The target is an acyl carrier protein from Actinomycetota, possibly one domain of a longer chain. The site combines its N-terminal strand with an acidic surface of helices and loops.

Target sequence: MTTVAEPAQLHDLIADVLDLDPGTVTDADTPATLPAWTSLRHLQLVVTLEEVYAVSFAYEEVRDVPSIGFLRDLLRGKGAAV

Starting nanobody: QVQLVESGGGLVQAEGSLRLSCLVSGDVSGFRSEGWYRQAPGKQREFVARINSFGELYYADSVRGRFTISKDNSKKTLYLQMGSLQPEDTAVYYCRLLGPVVYWGQGTQVTVSS

Backbone model:
């Protein structure tokens, strides 16, 4: 019996923090399209991504996140394999 | 080395109940949440239930009200209590840990006969 390991997917992490169905999150989503993406959840998401991907965000980088796709690009720019 | 071992699957008649268990062992520092997925023959693996990073419970619409996810941290065990089972619930059920790495168990077969 063998446990299978694979890299975490960004959409799964976001759905976990926002308490959403994992299949409902896309790169086109924004705080306006996901009502669950509140100010509190945004802070929780930032902390979660910093911990999972071992990166640090400056406040101005994440103060205004226009979309999940933007967040993916930001993570890639910091070296995360997303 | 993380290991996930599911148990509790089997054959049950419609309207019956089963409880699945997932024993977690190894170094799980850094995991965020835990859940259950299932895969019926010829279908994609689908989400069933999850306890998120903050202890909140979330269920797929198809199982809400019939299934209950829970955990016992002292036993390092995740549970899925399945009630009012229907033939459509027939699938291999997988335990999943979400963190920097995603871990999947080997699965346990649940078969619901009509």
């Amino acid at each position: 019996m063998t446990t299978v390991a694979e890299p975490a997917q960004l959409h799964d992490l976001i759905a976990d923090v926002l308490d959403l169905d994992p299949g409902t999150v896309t790169d086109a989503d924004t705080p306006a399209t996901l009502p669950a993406w509140t100010s509190l959840r945004h802070l929780q998401l930032v902390v979660t991504l910093e911990e999972v991907y071992a990166v640090s965000f400056a406040y101005e980088e994440v103060r205004d996140v226009p979309s999940i796709g933007f967040l993916r690009d930001l993570l890639r720019g910091k070296g995360a394999a997303v | 080395q993380v290991q996930l071992v599911e148990s509790g699957g089997g054959l049950v008649q419609a309207e019956g109940s089963l409880r699945l268990s997932c024993l977690v062992s190894g170094d799980v520092s850094g995991f965020r949440s835990e859940g259950w997925y299932r895969q019926a023959p010829g279908k994609q693996r689908e989400f069933v239930a999850r306890i998120n990073s903050f202890g909140e419970l979330y269920y797929a619409d198809s199982v809400r009200g019939r299934f209950t996810i829970s955990k016992d941290n002292s036993k390092k065990t995740l549970y899925l209590q399945m009630g009012s089972l229907q033939p459509e619930d027939t699938a291999v059920y997988y335990c999943r840990l979400l963190g920097p790495v995603v871990y999947w168990g080997q699965g346990t077969q649940v078969t619901v006969s009509s």

All structures and outcomes here are computed predictions, untested by experiment. Residues are numbered sequentially along each chain, not by an antibody scheme. Every mutation is in the binder, and each variant is compared with its parent, the best design so far.

What happens when glycine 30 in CDR1 changes to asparagine? The mutation is predicted to be neutral, and the parent stays. Neither residue keeps a steady hold on the target. Binder Arg50 loses its salt bridge to target Asp16, at no evident cost.

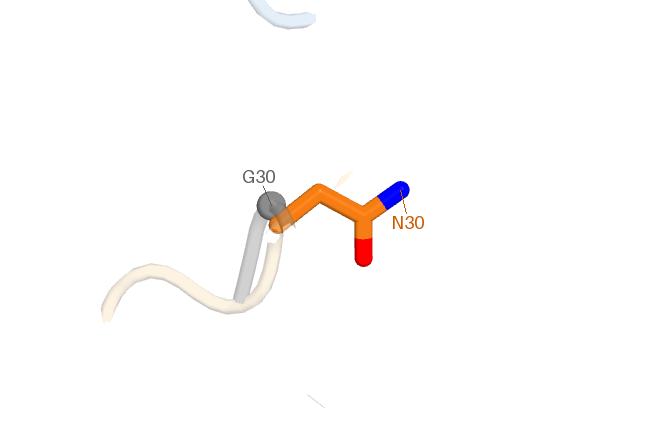
Glycine 30 to asparagine, with the old residue gray and the new orange; target residues, blue in close-ups, are too distant to appear. The close-ups each come from a single predicted structure, whose polar contacts are dashed; the text counts only contacts that most of the models share.

How does the binder fare with arginine 50 to histidine, proline 100 to tyrosine and valine 102 to phenylalanine? It comes out far behind in the prediction, with no reliable placement on the target. In the parent, CDR2's Arg50 pairs with target Asp16 and Asp19, while the CDR3 residues bond to the backbone of target Ala8 and Glu6. Lost charge or added bulk could be responsible.

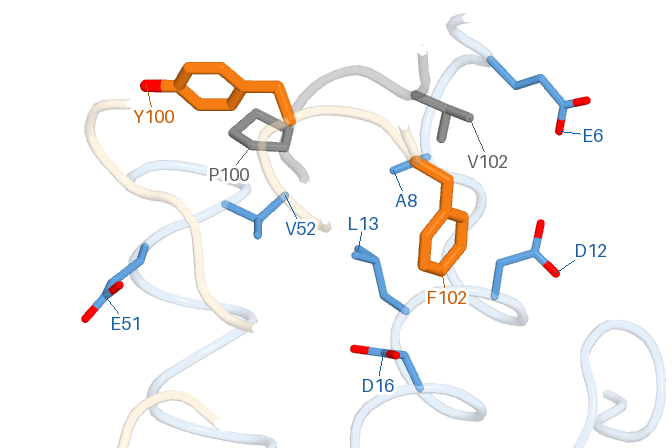
Valine 102 to phenylalanine and proline 100 to tyrosine, with target Glu6, Ala8 and Val52.

What about phenylalanine 54 to isoleucine, glutamate 56 to phenylalanine and valine 102 to asparagine? The calculation strongly disfavors this variant and leaves its binding mode uncertain. In the parent's CDR2, Phe54 rests against target Val17 and Gln44, and Glu56 forms a salt bridge with target Arg41. Phenylalanine cannot keep that bridge, though no single mutation can be blamed.

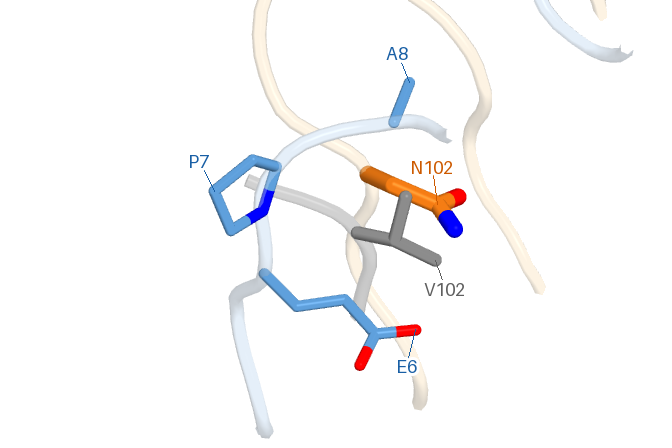
Valine 102 to asparagine, with target Glu6, Pro7 and Ala8.

What does tyrosine 58 to arginine do in CDR2? It is predicted to strengthen binding, and this variant becomes the parent. Tyrosine lies against target Asp19, Leu20 and Asp21. Arginine keeps that packing, adds salt bridges to both aspartates and hydrogen-bonds to the Asp19 backbone. A long, positive side chain seems to suit this acidic loop enough to outweigh contacts lost by binder Arg50 and Ser53.

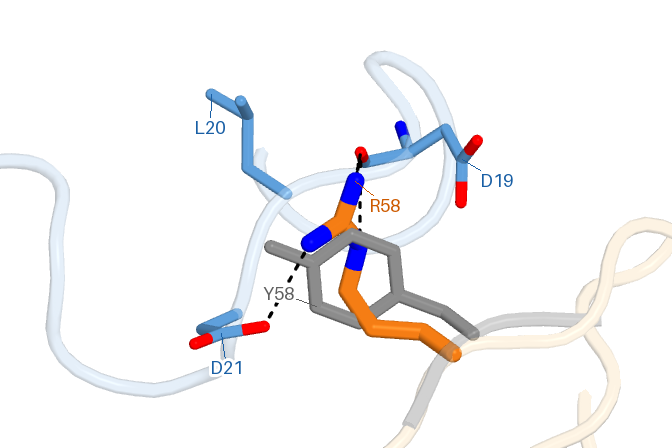
Tyrosine 58 to arginine, with target Asp19, Leu20 and Asp21.

How does glycine 30 to asparagine behave in this new parent? It is again predicted to be neutral and is not kept. Binder Arg32 gains packing against target Glu51, but position 30 still has no lasting contact.

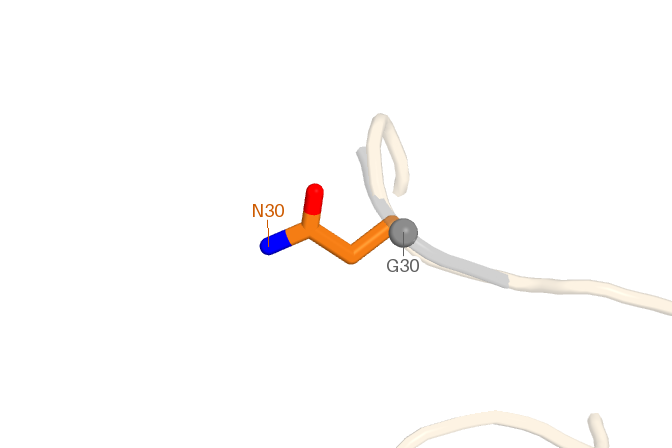
Glycine 30 to asparagine, with no target residue near enough to show.

What follows from proline 100 to threonine, valine 101 to tyrosine and valine 102 to threonine? Together they come out ahead in the prediction and are carried forward. In CDR3, Thr100 makes a backbone hydrogen bond with target Ala8, which the parent's proline only grazes. Binder Tyr101 packs against target Glu6 and Pro7 instead of Ala5, and binder Thr102 keeps the backbone bond to Glu6 while shedding valine's packing. In CDR1, Phe31 gains contacts as Arg32 loses some, so the benefit cannot be traced to one change.

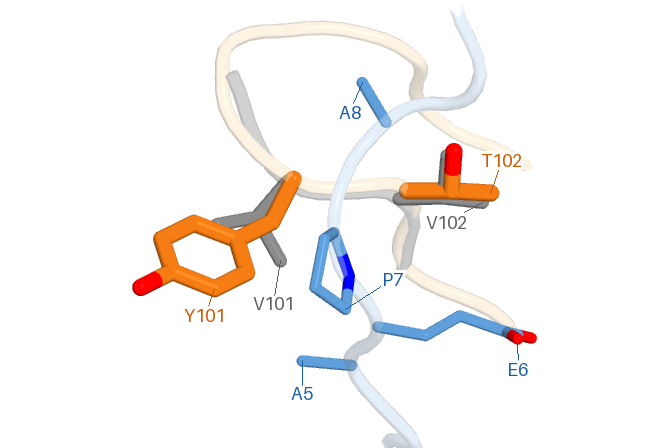
Valine 102 to threonine and valine 101 to tyrosine, with target Ala5 through Ala8.

What if tyrosine 101 changes to glycine? This is predicted to weaken binding, so tyrosine stays. The packing against target Glu6 and Pro7 disappears, as do backbone bonds from binder Thr100 to target Ala8 and binder Leu4 to target Thr3. A side chain here probably helps steady the pairing with the target's strand, which flexible glycine would loosen.

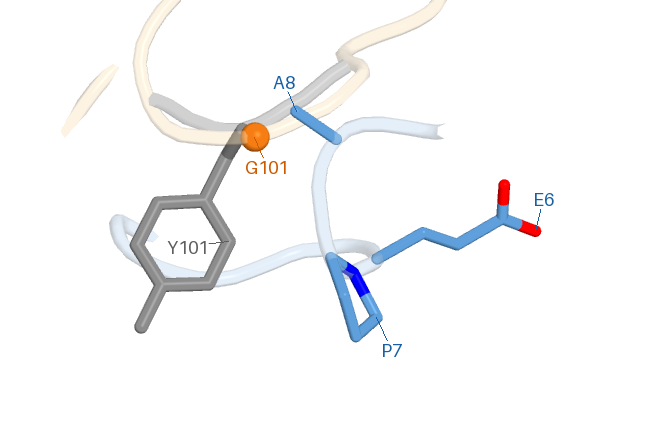
Tyrosine 101 to glycine, with target Glu6, Pro7 and Ala8.

How does threonine 102 to isoleucine compare? The calculation disfavors it. Isoleucine keeps the backbone bond to target Glu6 and even adds packing against Glu6 and Ala8, so the contacts do not explain the result.

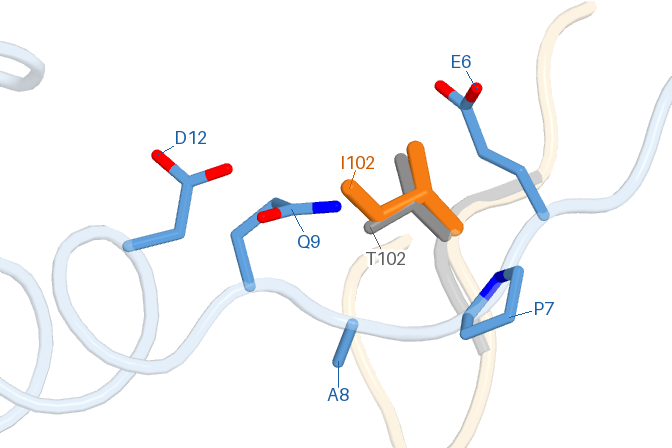
Threonine 102 to isoleucine, with target Glu6, Ala8 and Asp12.

What is the effect of leucine 57 to isoleucine in CDR2? It is predicted to be harmless but offers no gain, and leucine stays. Leucine only brushes target Asp19 and isoleucine has no steady contact, suggesting a peripheral position.

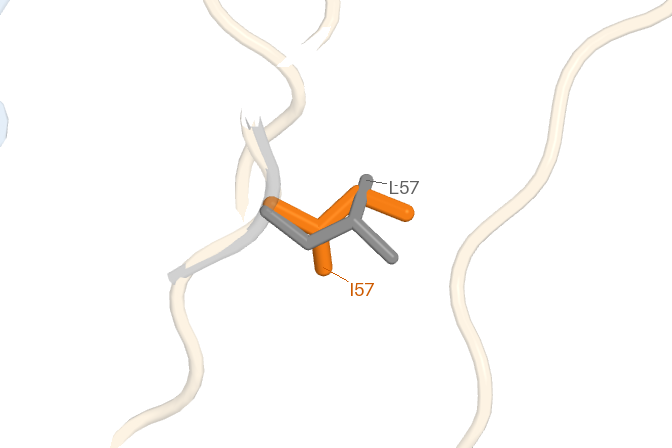
Leucine 57 to isoleucine, with no target residue near enough to show.

What comes of asparagine 52 to tyrosine, threonine 100 to tyrosine and tyrosine 103 to tryptophan? The set is predicted to be highly deleterious, and no dependable complex emerges. The parent's Asn52 and Thr100 bond to the backbone of target Asp16 and Ala8, respectively, and its Tyr103 lies against target Thr3 and Ala5. Larger rings may not fit at one or more of these places.

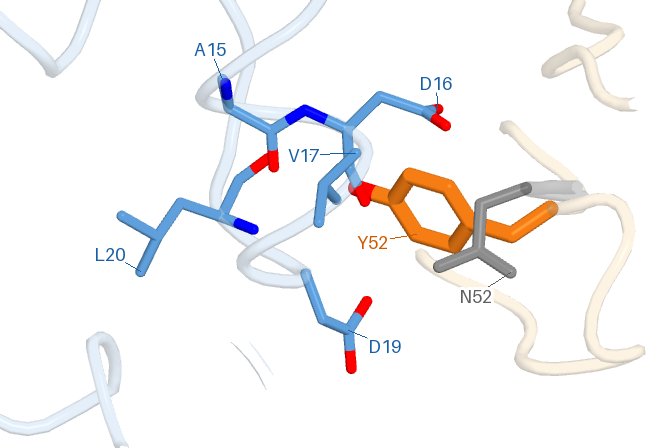
Asparagine 52 to tyrosine, laid onto the parent's pose, with target Asp16, Val17 and Asp19.

Where does tyrosine 101 to leucine leave the design? It comes out about level in the prediction, and tyrosine is retained. Leucine still packs against target Glu6, although the Pro7 contact and binder Thr100's backbone bond are lost. Alongside the glycine result, this suggests that position 101 needs some bulk but not necessarily a ring.

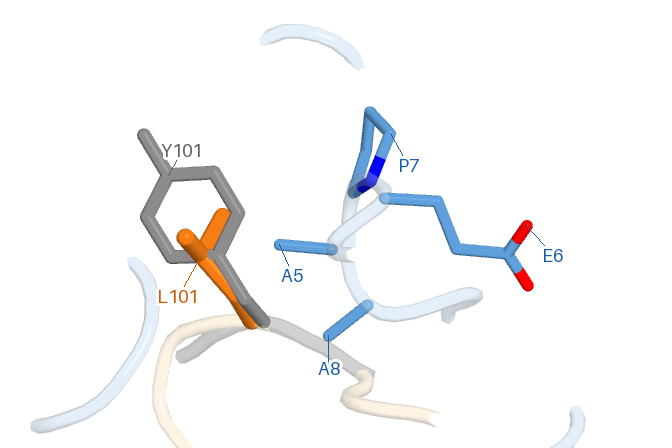
Tyrosine 101 to leucine, with target Ala5 through Ala8.

What about serine 29 to proline, glycine 30 to asparagine and serine 53 to lysine? The calculation favors this variant, which becomes the parent. Binder Asn30 now packs against target Glu51 and hydrogen-bonds to its backbone, while binder Pro29 and Lys53 make no steady contact. Elsewhere in the binder, Phe31 loses its packing, Tyr37 reaches target Pro22, and Arg32 gains a salt bridge to target Asp16 and a hydrogen bond to target Thr48. Since asparagine alone is predicted to be neutral in earlier parents, it may depend on its surroundings, perhaps on proline reshaping CDR1.

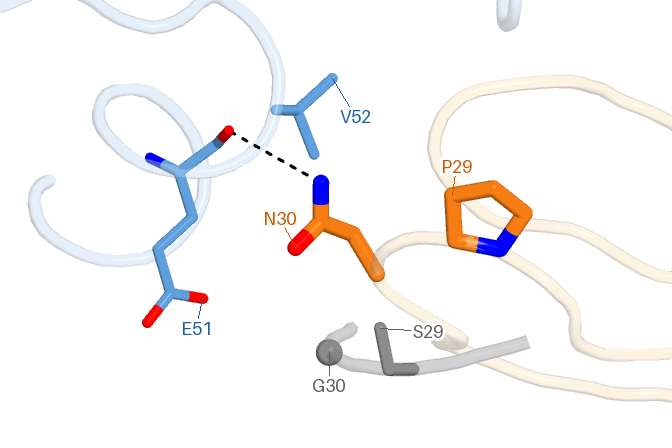
Glycine 30 to asparagine and serine 29 to proline, with target Glu51 and Val52.

How do phenylalanine 54 to tyrosine, leucine 98 to tyrosine and tyrosine 101 to glutamate fare together? They are predicted to weaken binding greatly, leaving the binder without a clear placement. The parent's Leu98 sits against target Asp12, Leu13 and Asp16, where tyrosine may be too large. Glutamate at 101 might also be repelled by target Glu6.

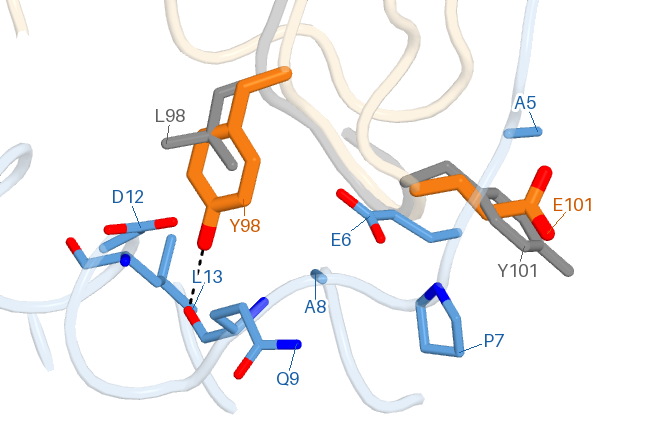
Leucine 98 to tyrosine and tyrosine 101 to glutamate, with target Glu6, Pro7, Asp12 and Leu13.

What happens with arginine 50 to glycine, arginine 96 to proline and threonine 102 to asparagine? The variant falls far behind in the prediction, with no trustworthy model of the complex. It removes the side chains that pair with target Asp16, Asp19 and Asp12, a plausible cost on an acidic surface. Proline could also distort the base of CDR3.

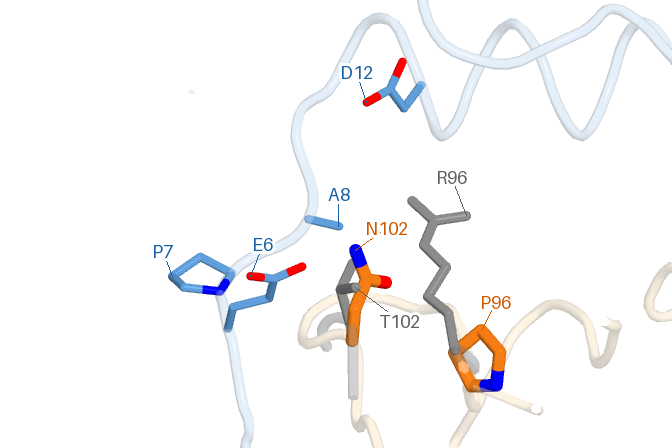
Threonine 102 to asparagine and arginine 96 to proline, with target Glu6, Ala8 and Asp12.

And asparagine 30 to aspartate, serine 33 to glutamate and leucine 98 to tyrosine? These are predicted to be very harmful, and the binding mode is unresolved. The parent's Asn30 and Ser33 hydrogen-bond to target Glu51 and Asp16, respectively, so the new acids would probably face like charges. Crowding at binder position 98 may contribute too.

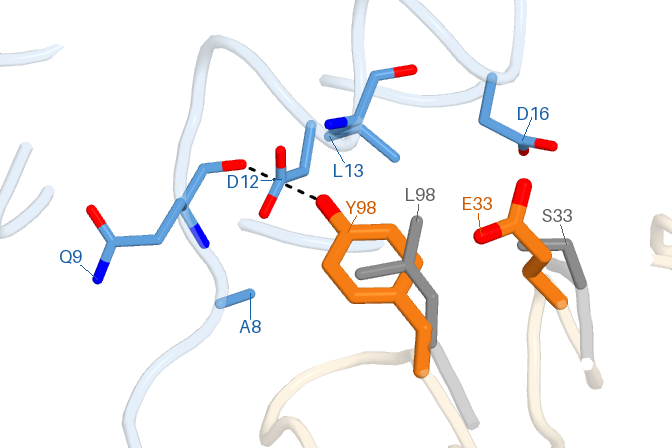
Leucine 98 to tyrosine and serine 33 to glutamate, with target Asp12, Leu13 and Asp16.

What results from arginine 32 to asparagine, arginine 50 to asparagine and threonine 102 to tyrosine? The calculation strongly disfavors them. The arginines' salt bridges to target Asp16 and Asp19 vanish, as does framework packing against target Pro22. Binder Tyr102 gains a hydrogen bond to target Asp12 and binder Lys53 pairs with target Glu51, but these gains apparently cannot compensate.

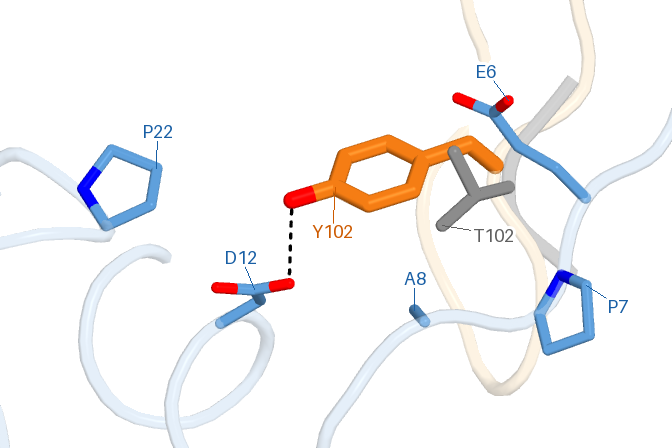
Threonine 102 to tyrosine, with target Glu6, Ala8 and Asp12.

How about arginine 32 to tryptophan, leucine 98 to valine and threonine 102 to asparagine? This combination is predicted to weaken binding sharply. Tryptophan packs against target Leu13, Thr48 and Val52 but gives up the salt bridge to Asp16. The shorter valine loses leucine's hold on the helix, and binder Asn30 leaves target Glu51. These losses may all matter, while binder Asn102 preserves the backbone bond to target Glu6.

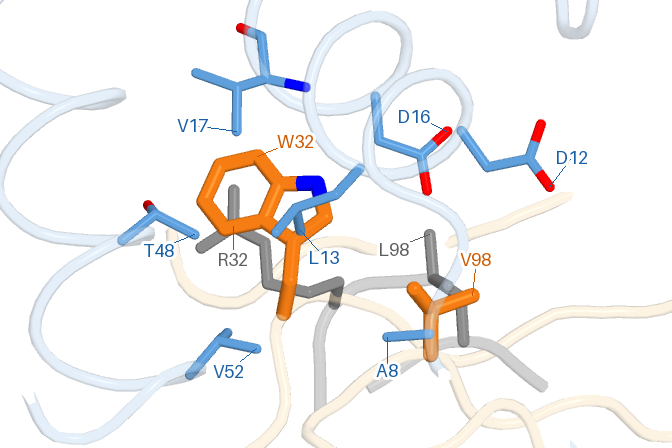
Arginine 32 to tryptophan and leucine 98 to valine, with target Leu13, Asp16, Thr48 and Val52.

What does threonine 100 to valine do? It is predicted to be deleterious, and threonine stays. The backbone bond to target Ala8 survives, but binder Asn30 loses its contacts with target Glu51. Swapping a hydroxyl for a methyl may therefore act indirectly, through the seating of CDR1.

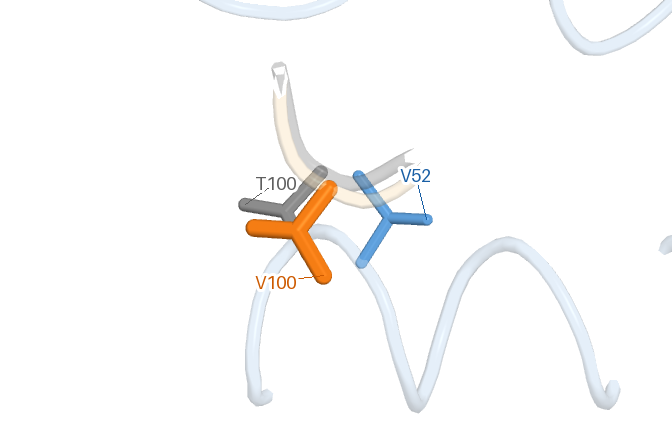
Threonine 100 to valine, with target Val52.

The best design overall comes out far ahead of the start in the prediction, with a confidently modelled interface. It carries Pro29, Asn30, Lys53, Arg58, Thr100, Tyr101 and Thr102.

Final sequence: QVQLVESGGGLVQAEGSLRLSCLVSGDVPNFRSEGWYRQAPGKQREFVARINKFGELRYADSVRGRFTISKDNSKKTLYLQMGSLQPEDTAVYYCRLLGTYTYWGQGTQVTVSS

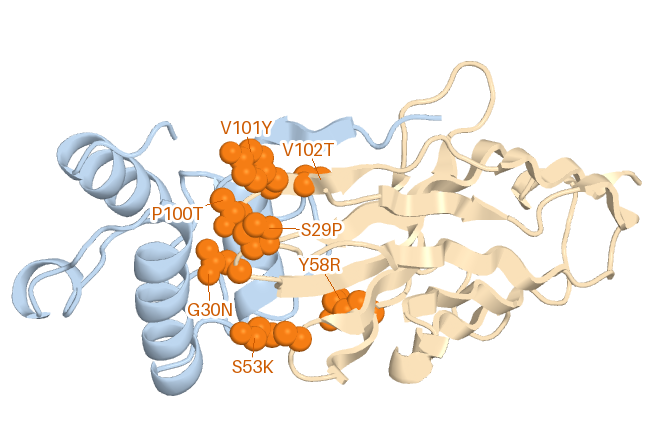
The final complex, with the target pale blue, the binder pale orange and side chains that differ from the start as orange spheres.

Against this target, the predictions favor positive charge facing the aspartates: binder Arg32, Arg50, Arg58 and Arg96 together engage target Asp12, Asp16, Asp19 and Asp21, though only Arg58 is tested alone. They also favor backbone pairing from binder Thr100, Thr102 and Trp104 to target Ala8, Glu6 and Val4. Threonine is preferred to valine at binder position 100 and to isoleucine at 102, while 101 suits a substantial side chain such as tyrosine or leucine. In the final model, binder Leu98 covers the helix around target Leu13, and the binder's uncharged Asn30 and Ser33 supply hydrogen bonds.

The predictions disfavor glycine at binder position 101. On the less specific evidence of combined mutations, they also argue against removing the interface arginines, placing new acids opposite the target's acids, resizing binder Leu98 or putting aromatic rings at binder positions 100 and 102.